The target, a phospholipid-binding protein from Psychrobacter: MAKKVPEGQQCLNYNGKSPATPSMTVSNIPTGAESLVFVYNDVSNKRMQHGGHGIVEFALPEGATSAEVPRVFGHTYEVPVGIEMVAEYRNRKGEAGGAYKPPCSGGKNHLYTVDVQAWQGDSVLAETTVEMGRY

The starting binder, a nanobody numbered sequentially along its chain: QVQLQESGGGLVQAGGSLRLSCAASGSPVSELDVDWDRQAPGKQRELVATITEFDTIMYADSVKGRFTISRDNAKNTVYLQMNSLKPEDTAVYYCNAVEEEEDGILDIYWGQGTQVTVSS

Predicted starting complex, target first:
């Protein structure tokens, strides 16, 4: 059974209800990691791959082996304490910008993912891609 | 809290086989999406294979037909059977897991890696 984006977590244009990134807990963070980077994608849309839906960074306390990462709300530049926008989402002319663009295909069954990366300086120490679901 | 332990790496001649194990503790492996990825020196990490909690399986094109991912719920372990190994398969192999809680929180667990070296 294919995972679907939860109802209400799609973009406001398609009746989203305060859409936001999923809450995440990241465990077994490699020694030396300084931050977690979250790269949000629509992999069914070439223009929105590789962070087209936004890129944010979560600062890690020294020595952290796990992190609870808060939700980032869509359609706004406001981000939670501890999170910084690395790249705003790609938008069309006239569209308001922000840190995270929720799924917005209009129900065309696009696959949305987040790449979750642990960074030390310019090195990625760990990475996985998590399916957020289809919309 | 889920812990993942990779094992089964080692040195093997080209054309040989290895079986990697990803033993999970803290949660049933049947409730996890598990992937294997690998990183060769100086290269970016790349996805190798995925098995979801619903037994949906995907492979990178570079390993299709040579590698097989499987899950043994009784041993709480995911395996990567690697056949017809090539020197370019040399890398540290990592298993990683994702668990979705009933309230929609996504829990991500990273393994520590096991070295695979394929000699020509």
């Amino acid at each position: 059974m294919a995972k679907k984006v939860p109802e209400g977590q799609q973009c406001l244009n398609y009746n989203g209800k305060s859409p936001a990134t999923p809450s995440m807990t990241v465990s077994n963070i490699p020694t030396g990691a300084e931050s977690l980077v979250f790269v949000y994608n629509d992999v069914s849309n070439k223009r929105m791959q590789h962070g087209g839906h936004g890129i944010v960074e979560f600062a890690l306390p020294e020595g952290a082996t796990s992190a609870e990462v808060p939700r980032v709300f869509g359609h706004t530049y406001e981000v939670p304490v501890g999170i910084e926008m690395v790249a705003e989402y790609r938008n069309r002319k006239g569209e308001a910008g922000g840190a995270y663009k929720p799924p917005c295909s209009g129900g065309k069954n696009h696959l949305y993912t987040v790449d979750v990366q642990a960074w030390q300086g310019d090195s990625v120490l760990a990475e996985t891609t998590v399916e957020m679901g289809r919309y | 809290q889920v812990q993942l332990q990779e094992s089964g790496g080692g040195l093997v001649q080209a054309g040989g086989s290895l079986r990697l194990s990803c033993a999970a503790s803290g949660s049933p492996v049947s409730e996890l999406d598990v992937d294997w990825d690998r990183q060769a020196p100086g290269k970016q990490r790349e996805l190798v294979a995925t098995i979801t909690e619903f037994d949906t399986i995907m492979y990178a094109d570079s390993v299709k037909g040579r590698f097989t991912i499987s899950r043994d719920n009784a041993k709480n372990t995911v395996y990567l059977q690697m056949n017809s190994l090539k020197p370019e398969d040399t890398a540290v192999y990592y298993c990683n897991a994702v668990e979705e809680e009933e309230d929609g929180i996504l829990d991500i667990y990273w393994g520590q890696g096991t070295q695979v070296t394929v000699s020509s």

The site centers on target strands around M24 to S27 and V124 to E131. The binder's CDR3 loop pairs its backbone with target S23, T25 and S27, while binder W110 lies among nonpolar target residues, including V26, I29 and L36. All structures and outcomes here are computed predictions, not measurements.

## Candidate 1

What happens with G to S at position 104 and I to V at position 108, both in CDR3?

Prediction: The candidate comes out behind, with no reliable pose. In the parent sequence, G104 skims target P22 and S23, while I108 rests against target V26, V116 and V130. Valine may fill that space less well, or serine may restrict the loop.

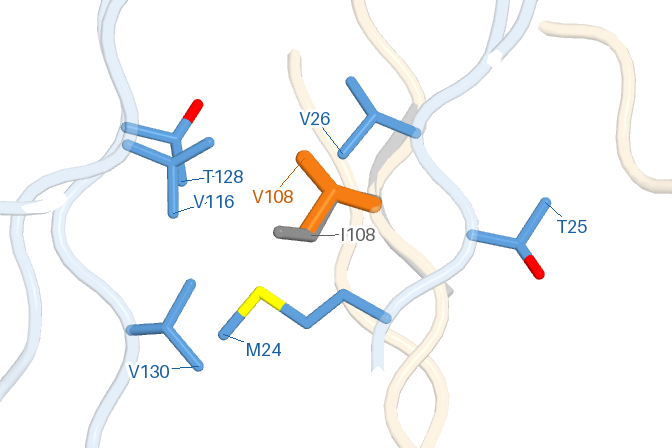
I to V at position 108 near target V26, V116 and V130, with the old side chain gray, the new one orange and target residues blue. Each close-up shows one of several predicted models, with close polar atoms joined by dashes; the text follows the consensus of the predictions, so the two can differ.

## Candidate 2

How does the binder fare with F to D at position 54 in CDR2, I to T at 105 and I to R at 108?

Prediction: It falls far behind, and the model cannot place it confidently. F54 only grazes target M1, and I105 touches target S23 and M24. The likeliest problem is arginine, which would bring a charge among the valines around position 108.

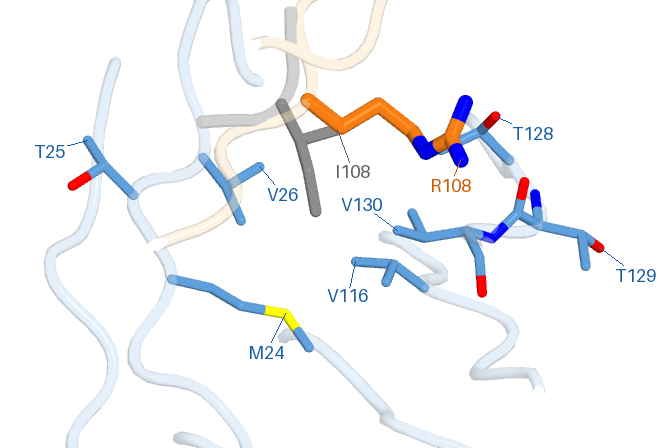
I to R at position 108, laid onto the parent pose near target V26, V116 and V130.

## Candidate 3

What about N to Y at position 96, V to L at 98 and D to Y at 107, all in CDR3?

Prediction: This set comes out far behind, without a dependable pose. In the parent sequence, N96 brushes target E127 and T128, V98 meets target V130, and D107 hydrogen-bonds to target T25. Every replacement is larger, so crowding is plausible.

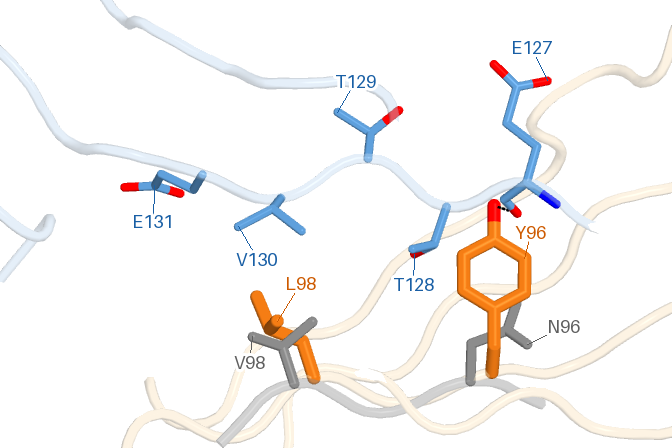
N to Y at position 96 and V to L at 98, beside target E127 to E131.

## Candidate 4

Where do N to R at position 96 and I to M at 108 leave the binder?

Prediction: Far behind the parent sequence, with its placement uncertain. Arginine might complement target E127, but needs more room than asparagine. Methionine is nonpolar, yet lacks the branched shape that isoleucine sets against the target's valines. Either could be responsible.

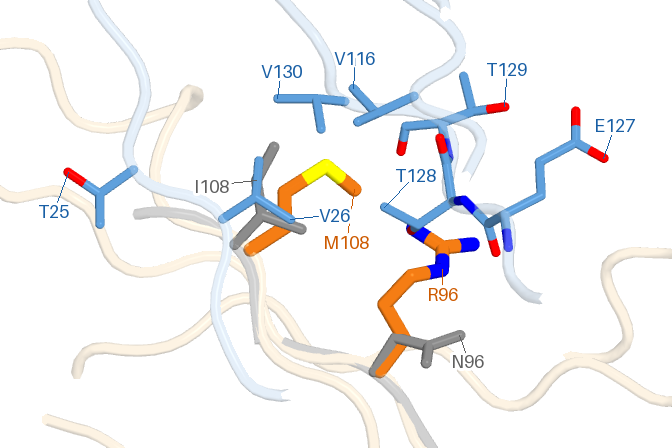
I to M at position 108 and N to R at 96, laid onto the parent pose near target V26, V116 and E127.

## Candidate 5

What follows from F to L at position 54 and I to T at 105?

Prediction: The candidate comes out ahead and becomes the parent sequence. L54 settles against target M1, which phenylalanine only grazed. T105 keeps the contacts with target S23 and M24, though binder W110 loses touch with target T128. A closer fit at M1 may help, but neither mutation is tested alone.

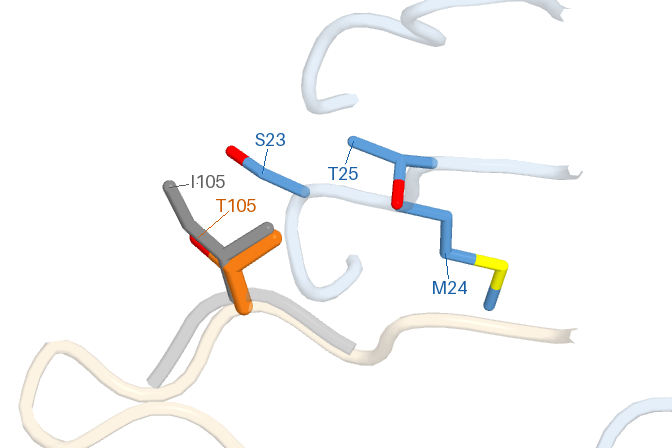
I to T at position 105, beside target S23, M24 and T25.

## Candidate 6

How do I to Y at position 108 and Y to K at 109 compare?

Prediction: The pair lands far behind, and no convincing pose emerges. Tyrosine is probably too bulky for the space I108 occupies, while lysine removes the ring that lies against target S27.

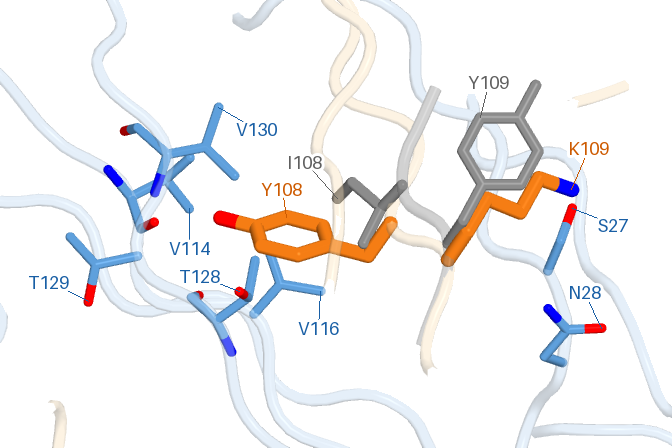
I to Y at position 108 and Y to K at 109, laid onto the parent pose near target S27, V116 and V130.

## Candidate 7

What comes of E to H at position 100, L to V at 106 and D to S at 107, all in CDR3?

Prediction: These mutations come out ahead, and all are carried forward. H100 trades a salt bridge with target K3 for simple contact, and S107 gives up the hydrogen bond to target T25. V106 keeps its backbone pairing and adds contact with target V130. Binder I108 now reaches target T128, while binder T105 leaves target M24.

Valine favors strand conformations, so a snugger fit may outweigh the lost polar bonds.

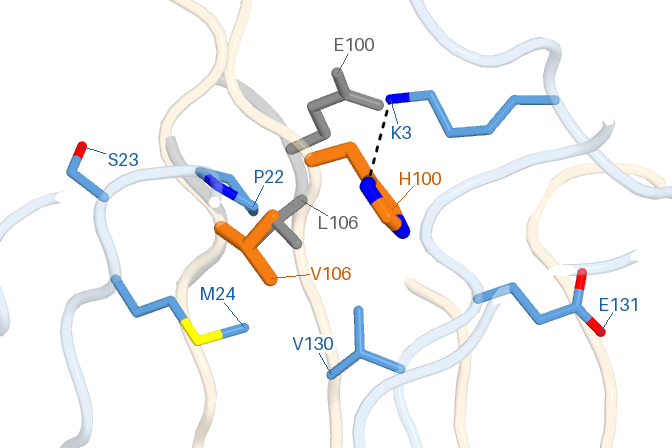
L to V at position 106 and E to H at 100, near target K3, P22, M24 and V130.

## Candidate 8

What is the effect of T to L at position 56 in CDR2, H to I at 100 and S to R at 107?

Prediction: The result trails the parent sequence. Position 56 makes no lasting target contact either way, and I100 still touches target K3. R107 restores a hydrogen bond to target T25, but binder V106 loses target M24. An added hydrogen bond need not improve a design.

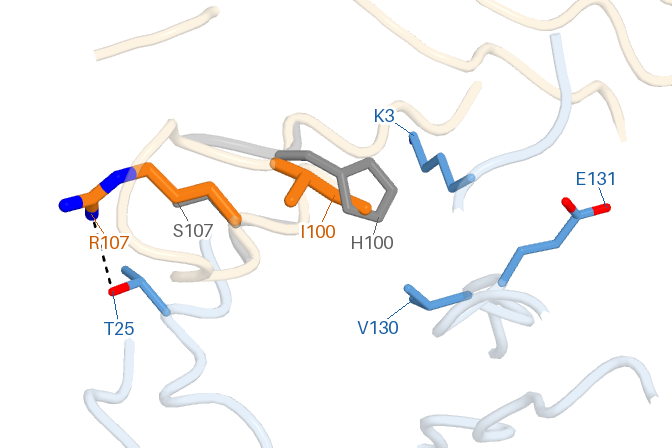
H to I at position 100 and S to R at 107, near target K3 and T25.

## Candidate 9

Suppose we make D to N at position 35 in CDR1, G to A at 104 and I to P at 108?

Prediction: The binder ends up far behind and has no trustworthy pose. I108 forms backbone hydrogen bonds with target T25 and S27, and proline, lacking an amide hydrogen, probably disrupts that pairing. Altering D35, which hydrogen-bonds to target T128, or the flexible G104 may also contribute.

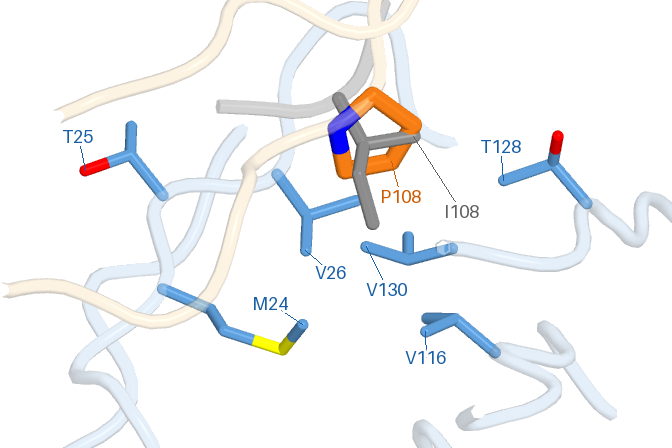
I to P at position 108, laid onto the parent pose near target T25, V26 and V116.

## Candidate 10

How does the model judge L to F at position 54, V to N at 106 and Y to E at 109?

Prediction: It puts them far behind, although most contacts survive. F54 touches target M1, and E109 touches target S27. N106 loses target P22 but adds a hydrogen bond to the backbone of target S23. The contacts hardly explain so large a drop, though placing a polar amide against target M24 and V130 may be costly.

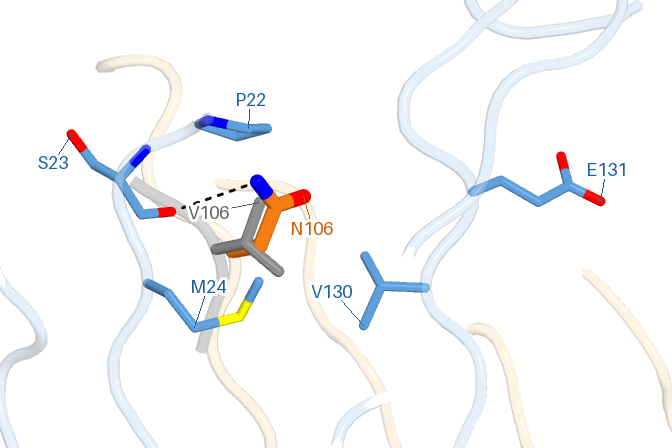
V to N at position 106, among target P22, S23, M24 and V130.

## Candidate 11

What changes with L to Q at position 54, N to D at 96 and G to L at 104?

Prediction: This candidate comes out behind. L104 reaches target P6, Q9 and R71 and pairs its backbone with target S23. However, Q54 only skims target M1, D96 brings negative charge near target E127, and the hydrogen bond to target T128 passes from binder D35 to W110. These shifts may outweigh the new contacts.

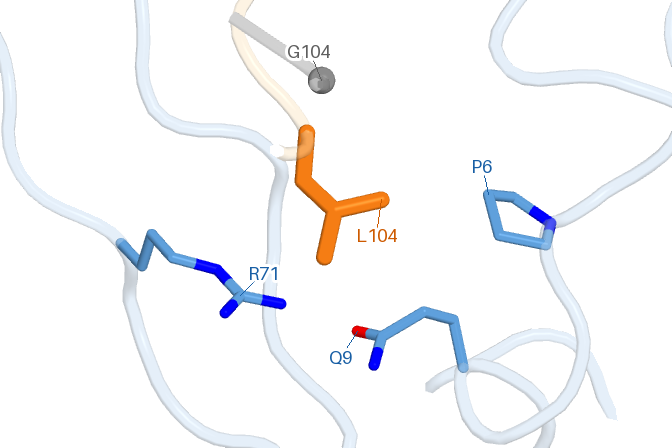
G to L at position 104, with target P6, Q9 and R71.

## Candidate 12

And S to L at position 107 with I to Y at 108?

Prediction: The combination finishes far behind, its pose unresolved. S107 makes only slight contact with target T25, whereas I108 is surrounded by target side chains. Tyrosine at 108 accompanies the same outcome in candidate 6, making its bulk the stronger suspect.

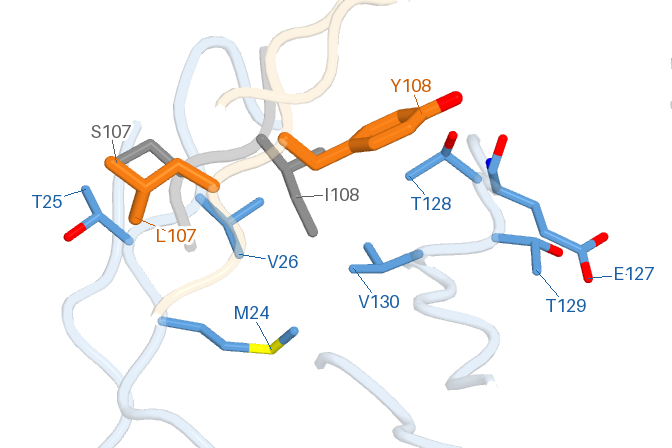
I to Y at position 108 and S to L at 107, laid onto the parent pose near target T25, V26 and V130.

## Candidate 13

What results from E to S at position 53, L to Y at 54 and E to N at 101?

Prediction: The candidate moves ahead and becomes the parent sequence. Y54 keeps target M1, adds target A2 and E131, and hydrogen-bonds to E131, although binder V106 loses target M24. Positions 53 and 101 make no persistent target contact before or after. Tyrosine's ring and hydroxyl offer a likely explanation, but removing negative charge may also help.

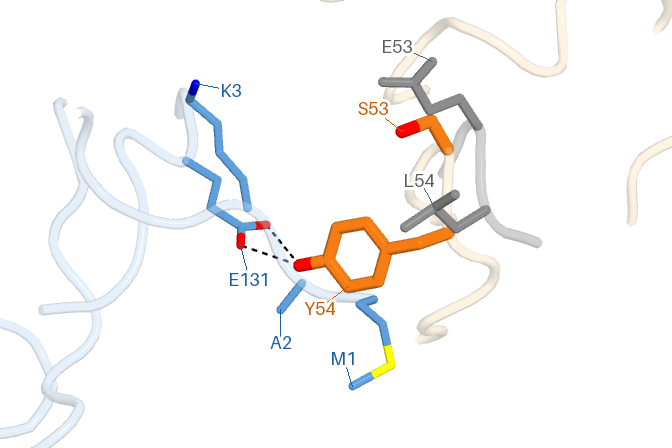
L to Y at position 54 and E to S at 53, near target M1, A2 and E131.

## Candidate 14

Do M to K at position 58 in CDR2, T to S at 105 and S to D at 107 make a difference?

Prediction: The candidate comes out about level, so the parent sequence stays. Position 58 remains without steady target contact, while binder positions 105 and 107 still just brush target S23 and T25, respectively. Such light contact probably leaves room for alternatives.

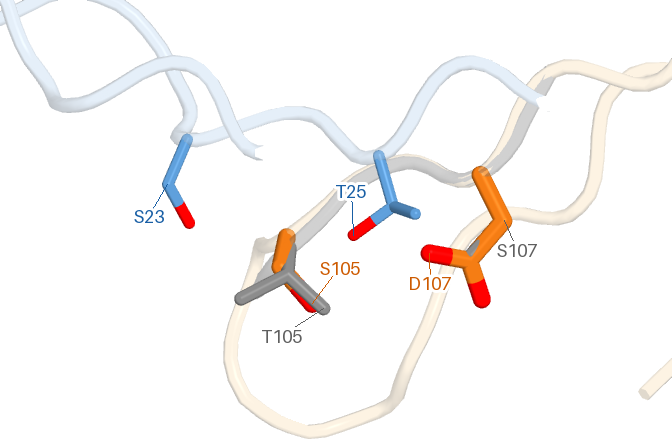
T to S at position 105 and S to D at 107, beside target S23 and T25.

## Candidate 15

What of T to N at position 52 in CDR2, S to G at 107 and Y to F at 109?

Prediction: It is roughly a tie, and the parent sequence is retained. N52 skims target E131 and G107 skims target T25, as their predecessors do, while binder I108 loses target T128. F109 preserves the contact with target S27, suggesting that tyrosine's hydroxyl is dispensable here.

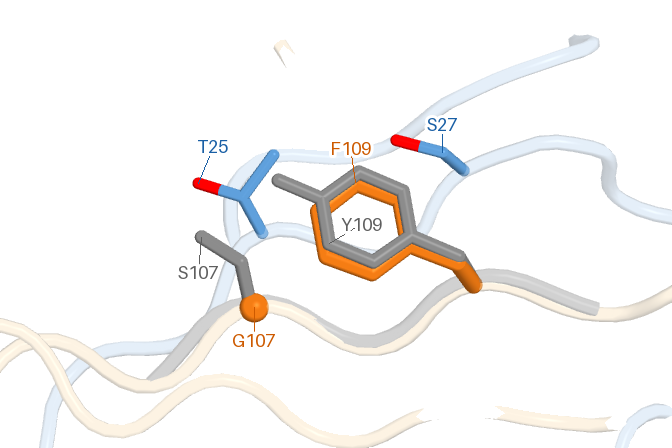
Y to F at position 109 and S to G at 107, beside target T25 and S27.

## What this target favors

The best design is candidate 13, which also carries mutations from candidates 5 and 7 and comes out far ahead of the start in the prediction.

Its sequence: QVQLQESGGGLVQAGGSLRLSCAASGSPVSELDVDWDRQAPGKQRELVATITSYDTIMYADSVKGRFTISRDNAKNTVYLQMNSLKPEDTAVYYCNAVEHNEDGTVSIYWGQGTQVTVSS

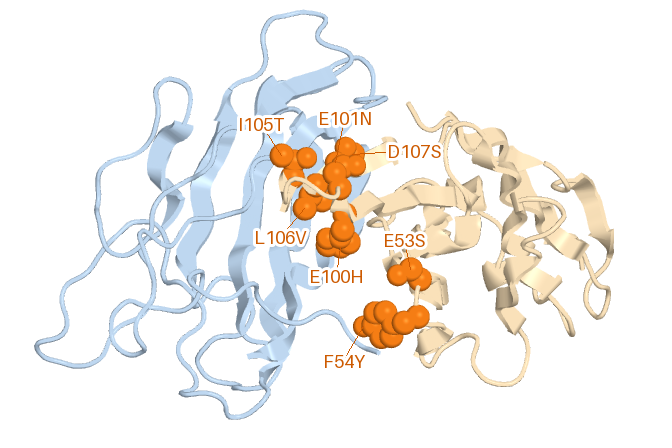
The whole final complex, with the target pale blue, the binder pale orange and side chains that differ from the start as orange spheres.

The predictions favor a CDR3 that pairs its backbone with target S23, T25 and S27 and offers compact, branched side chains: V98 and V106 against target V130, and I108 among target V26, V116 and V130. Every candidate that replaces I108 loses its pose, although each also carries other mutations. Binder W110 covers the neighboring nonpolar patch, and R45 and D35 hydrogen-bond to the target's L125 backbone and T128; their individual importance is untested.

Around this core, the modelled preference is for tyrosine at binder position 54 to reach target M1 and E131, with histidine at 100 beside target K3, a small residue at 107 and an aromatic ring at 109. The predictions argue against bulk, charge or proline at 108 and, less firmly, against a polar residue at 106, charge at 109, or replacing N96 or G104.